Nanobody variants against a betaproteobacterial thioesterase domain-containing protein

The target is a thioesterase domain-containing protein from Betaproteobacteria, possibly just one domain of it: MKHLQAELAQPKQDFFGTHIPLMQHLGLQTVSSTEQEVITFLPWQACNANSRADVHGGTLMAILDFTLSAAARAQRPGSGMATIDMNSQFLLPARGDVWFKAQCLYLEGDTAYCEGGGYDEKERLLVKAAATFRVVRGS

The starting nanobody, numbered sequentially rather than by an antibody scheme: EVQLVESGGGLVQPGRSLTLSCAASGSITRFDPMGWYRQAPGKQRELVAAIVYKNTEYADSVKGRFTISRDNAKNSIYLQMNSLRPEDTALYYCARLVYGRDPELYWGQGTQVTVSS

Backbone model:
Amino acid sequence: MKHLQAELAQPKQDFFGTHIPLMQHLGLQTVSSTEQEVITFLPWQACNANSRADVHGGTLMAILDFTLSAAARAQRPGSGMATIDMNSQFLLPARGDVWFKAQCLYLEGDTAYCEGGGYDEKERLLVKAAATFRVVRGS
Amino acid sequence: EVQLVESGGGLVQPGRSLTLSCAASGSITRFDPMGWYRQAPGKQRELVAAIVYKNTEYADSVKGRFTISRDNAKNSIYLQMNSLRPEDTALYYCARLVYGRDPELYWGQGTQVTVSS
């Protein structure tokens, strides 16, 4: 059982062991990672908001790209993931903090397929995504 | 405001079982990490078991004997403690981390578990 939060005292910005400057810049916090599911958390911040003070769709897509790729990386530890494509649908405004979940549903050879979404504190689905990744060597 | 109330502690003989309960005020989400800590006399408070969504984690000293679970319909988490030992004697606290920009850790008042012949 890896990447469970062993302490409840502080959120982490370790990005599951992969140093990611963009995720640090956006304020992403990591919650848990297992072979079955990855969870990340984005606190609301004004610098990530659109003109209506909702979390910007681009910010949500960036977090989903990381979170979905982390789900694939949980299946292949030590590997990098290069995004081949990603599709997102924005269903409800992200007016506050957002939790993200992702799963790797298929990994054959060097190709991974992942799905995930972003949720509010009431577990309502705000945004969903699916993506394919190429498994690459860590550079 | 979040309030946590533990129950289920008591005096038991070694090898017996207890179930601790923690009731939270307001709705809990499966995303909030929750857990059980314990503090024995003269020792630091330590994490015993944690749950976030479907993922659980246990201190090495309790693996295989303790099980954490969550029932969101009852706004509660539980700690099933089997095969209790004298070294499990401690004040047991429920804890909840409410995520946010300034995350906040909430504690219950604790429930005493004493394992003695």

All structures and outcomes here are computed predictions, and none has been checked at the bench.

1. Assuming the binder acquires M34→I in CDR1 and G100→E in CDR3, the complex is predicted to be less stable than with the starting design, which remains the template. Originally, M34 only grazes target L8, and G100 lies near target Q29, F41, P43 and D97. The mutant cannot be placed reliably. Glutamate may crowd that spot or repel D97, but either mutation could be responsible.

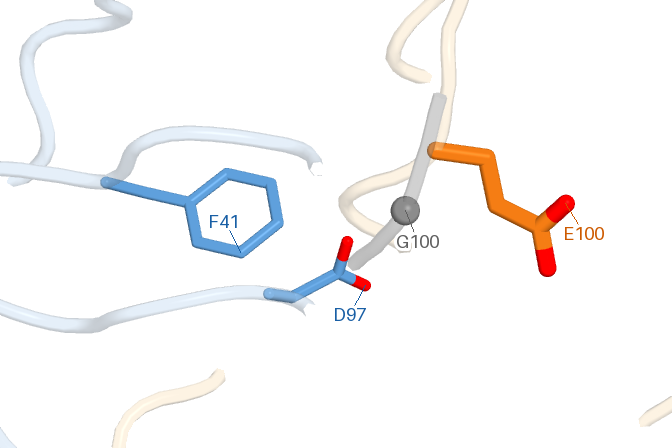
G100→E near target F41 and D97, with the old side chain in gray, the new one in orange and target residues in blue. Here and below, any dashes link polar atoms that lie close in one sampled model; the text goes by what most predictions agree on, which may be fewer bonds.

2. For the L97→V variant, predicted binding improves greatly, and this design becomes the template. Both side chains at this CDR3 position rest against target L8, so the shorter one may help by letting its neighbors settle differently. Binder P33 now meets target V31, and hydrogen bonds form to target E37 and Q29, while those to L8 and S32 disappear.

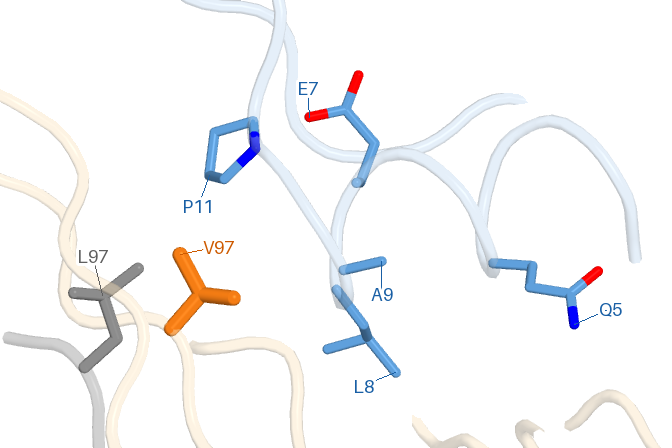
L97→V beside target L8, A9 and P11.

3. With P103→H in CDR3, modelled binding appears sharply diminished. The template's proline sits against target P11 and Q29, whereas the histidine design finds no convincing docked position. A bulkier, polar ring may fit poorly here, and the loop also loses proline's backbone restraint.

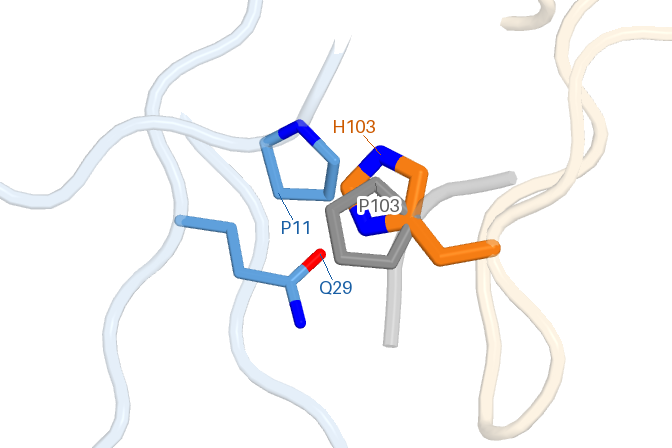
P103→H with target P11 and Q29.

4. Per the model, P103→S probably impairs recognition of the target. Serine keeps proline's contact with target P11 but not with Q29, and binder R101 loses its backbone hydrogen bond to Q29 too. Extra packing by CDR2 does not compensate. Both replacements suggest that proline holds the loop against Q29, and it stays.

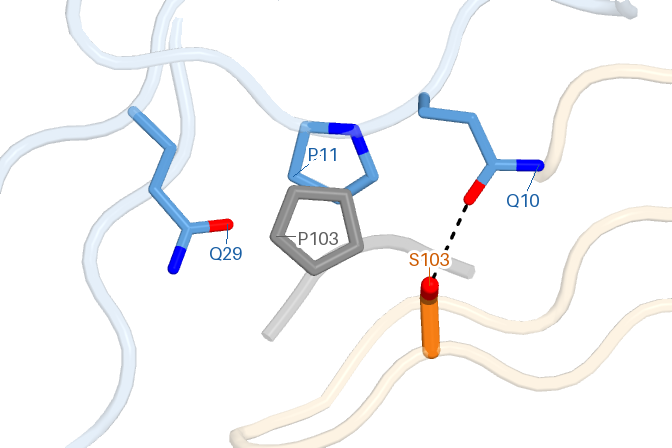
P103→S near target Q10, P11 and Q29.

5. For Y99→R in CDR3, the computed result is a large loss of binding relative to the template. The tyrosine lies across target Q29, T30, V31, F41 and W99 and hydrogen-bonds to the T30 backbone. Arginine yields no dependable binding mode, presumably because a flexible, charged chain suits this largely hydrophobic strand surface poorly.

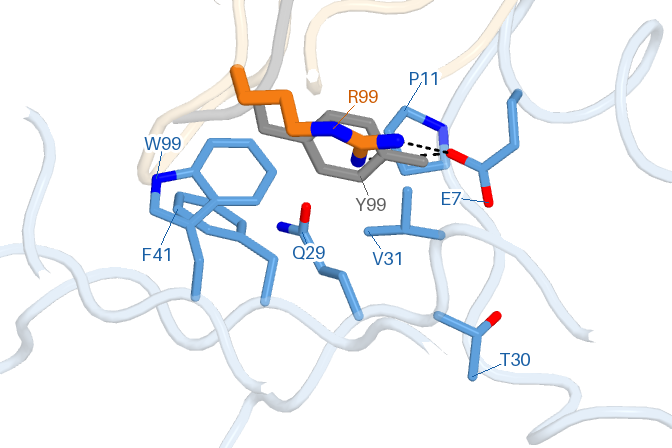
Y99→R among target Q29, T30, V31, F41 and W99.

6. If CDR1 takes on D32→S and P33→D, the complex is expected to be far less stable. In the template, D32 merely brushes target W99, while P33 nestles against target L8 and V31. The mutant's placement is uncertain. A carboxylate beside those nonpolar residues is a plausible cost, although neither mutation is tried alone.

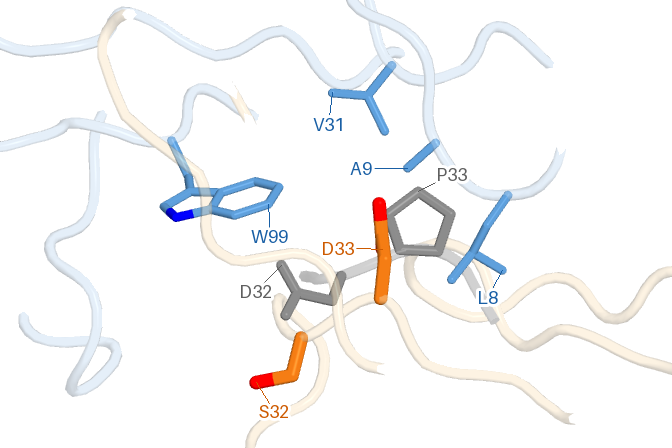
D32→S and P33→D with target L8, A9, V31 and W99.

7. For the design pairing R30→N in CDR1 with Y99→I, predicted binding deteriorates. Asparagine replaces the salt bridge to target E123 with a hydrogen bond and packing. Isoleucine still covers target V31, F41 and W99 and adds P11, but gives up Q29 and T30, including the backbone hydrogen bond. Either trade could account for the decline.

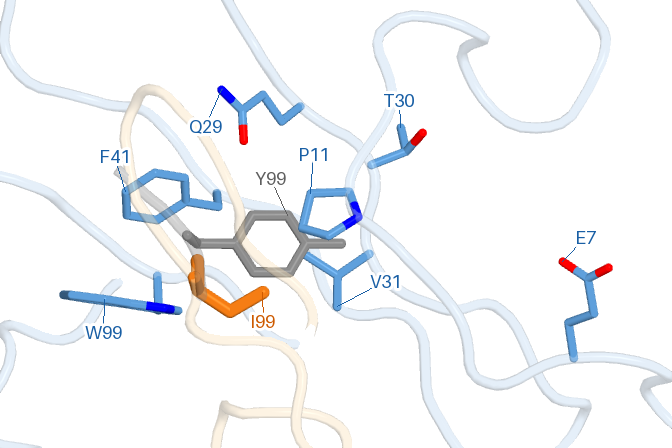
Y99→I among target P11, Q29, T30, V31, F41 and W99.

8. In the presence of Y99→S, binding appears much weaker in the model. Of the tyrosine's target partners only F41 and W99 remain, and the nanobody shifts position. Serine seems too small to span the patch, so the template keeps its aromatic ring.

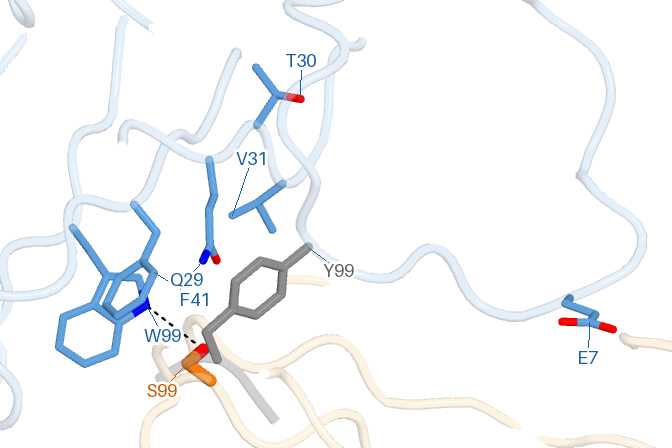
Y99→S facing target Q29, T30, V31, F41 and W99.

9. According to the model, K54→S in CDR2 probably enhances recognition, and the mutation joins the template. Lysine has no lasting target contact, whereas serine hydrogen-bonds to target E37 through both side chain and backbone. A short hydroxyl apparently suits this carboxylate better than a long cationic chain. The nanobody also repositions: its T29 reaches target E123 and its framework Y37 regains a bond to the target L8 backbone, though its Y99 loses the bond to target T30.

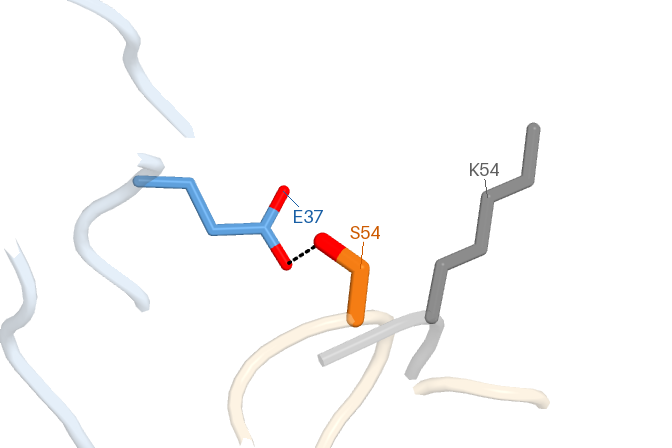
K54→S next to target E37.

10. For T29→V in CDR1, computed binding falls below the template's. Threonine leans on target E123, while the similarly sized valine contacts target W99 instead, and binder R30 loses its backbone hydrogen bond to E123. Swapping hydroxyl for methyl may draw the loop away from its acidic partner.

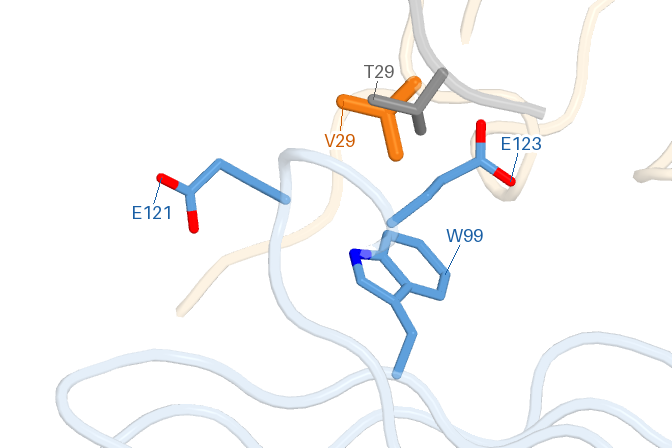
T29→V with target W99, E121 and E123.

11. Assuming the binder gains N55→S in CDR2 and L105→I in CDR3, the complex is predicted to be more stable, and both mutations are carried forward. Serine retains hydrogen bonds to target T34 and E37 but drops asparagine's bonds to S32 and the E37 backbone. Isoleucine skims target E7, L8 and A9, where leucine had no consistent contact. The backbones of binder G100 and R101 gain hydrogen bonds to target Q29, which may explain the benefit, but the credit belongs to the pair.

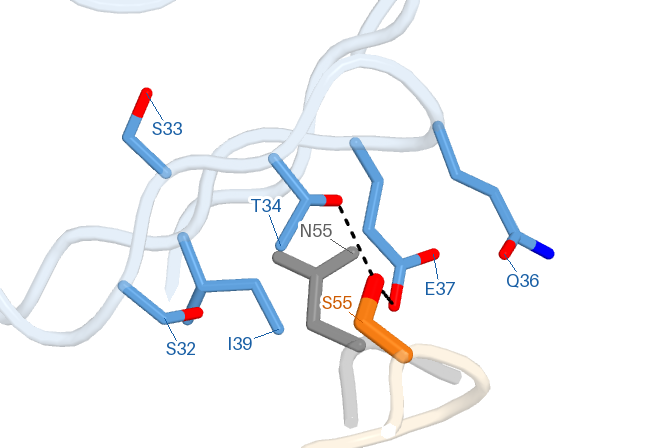
N55→S near target S32, T34 and E37.

12. For the Y53→F variant in CDR2, binding is predicted to worsen. Both rings lie against target E37, I39 and K101, so the local contacts do not explain why the hydroxyl matters. The one contact lost is elsewhere, between binder T29 and target E123.

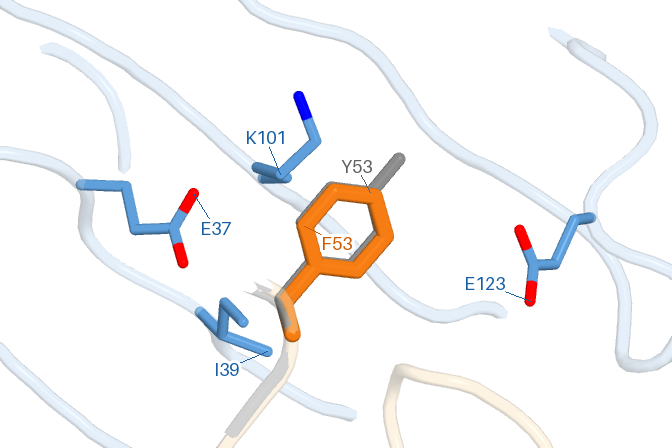
Y53→F with target E37, I39, K101 and E123.

13. With E57→L in CDR2, modelled binding appears essentially unaffected, and the template stands. Glutamate only grazes target K2, H3 and L4, while leucine settles against L4. That hydrophobic contact near the target's N-terminus seems to bring little net benefit.

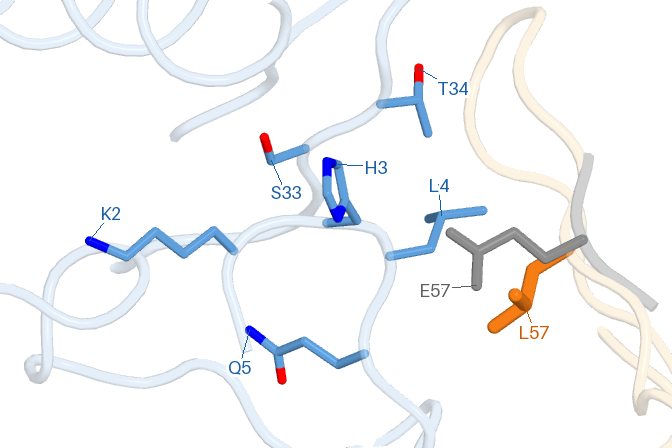
E57→L beside target K2, H3 and L4.

14. Per the model, F31→R in CDR1 probably impairs recognition severely. Phenylalanine fits among target I39, W99, Y119 and E123. Arginine keeps only W99 of these and reaches target E121, bonding to its backbone. The nanobody moves, and its T29 packing and R30 backbone bond with target E123 are lost. The new polar contact is apparently a poor exchange for aromatic packing.

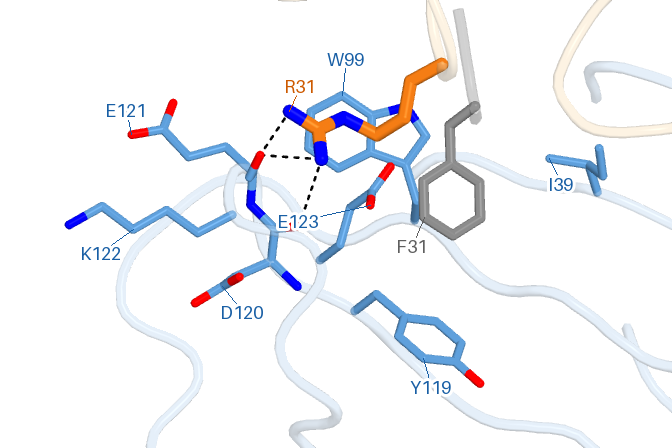
F31→R among target I39, W99, Y119, E121 and E123.

15. For E57→W, predicted binding is about level with the template, which keeps glutamate. Tryptophan exchanges faint contacts with target K2, H3 and L4 for a faint one with M1. As with leucine, this suggests a peripheral, tolerant position.

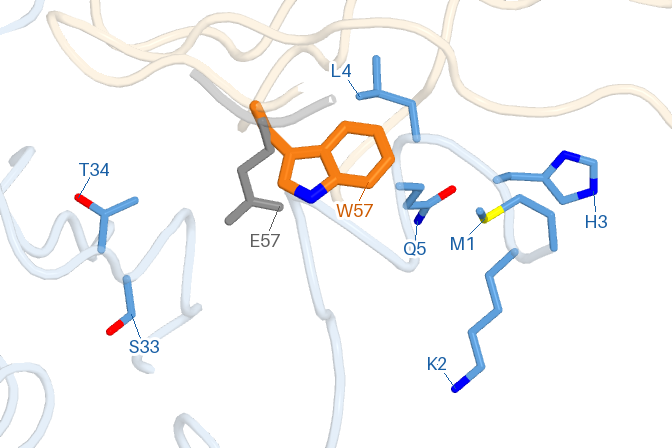
E57→W near target M1, K2, H3 and L4.

The best overall is design 11, carrying K54→S, N55→S, L97→V and L105→I. It is predicted to bind far better than the start, with moderate confidence in the modelled interface.

Its sequence: EVQLVESGGGLVQPGRSLTLSCAASGSITRFDPMGWYRQAPGKQRELVAAIVYSSTEYADSVKGRFTISRDNAKNSIYLQMNSLRPEDTALYYCARVVYGRDPEIYWGQGTQVTVSS

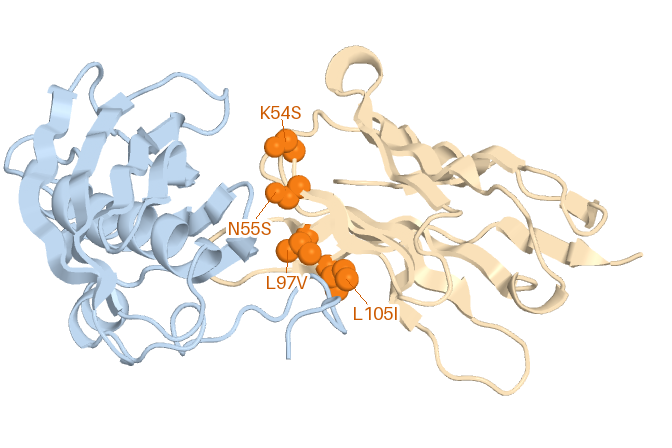
The whole final complex, with the target in pale blue, the binder in pale orange and side chains that differ from the start as orange spheres.

For this target, the predictions favor aromatic binder residues on the strands: F31 against target I39, W99 and Y119, Y99 across target Q29, V31, F41 and W99, and tyrosine over phenylalanine at binder position 53. They favor small hydroxyl side chains near target T34 and E37, with S54 supported on its own and S55 only alongside I105. In CDR3, valine at 97 suits target L8 and proline at 103 suits target P11 and Q29, while CDR1's T29 and R30 engage target E123.

The changes to avoid are arginine at binder position 31 or 99, serine at 99, valine at 29, and histidine or serine at 103. The pairs M34→I with G100→E, D32→S with P33→D, and R30→N with Y99→I are also disfavored, and a hydrophobic side chain at 57 offers no predicted advantage.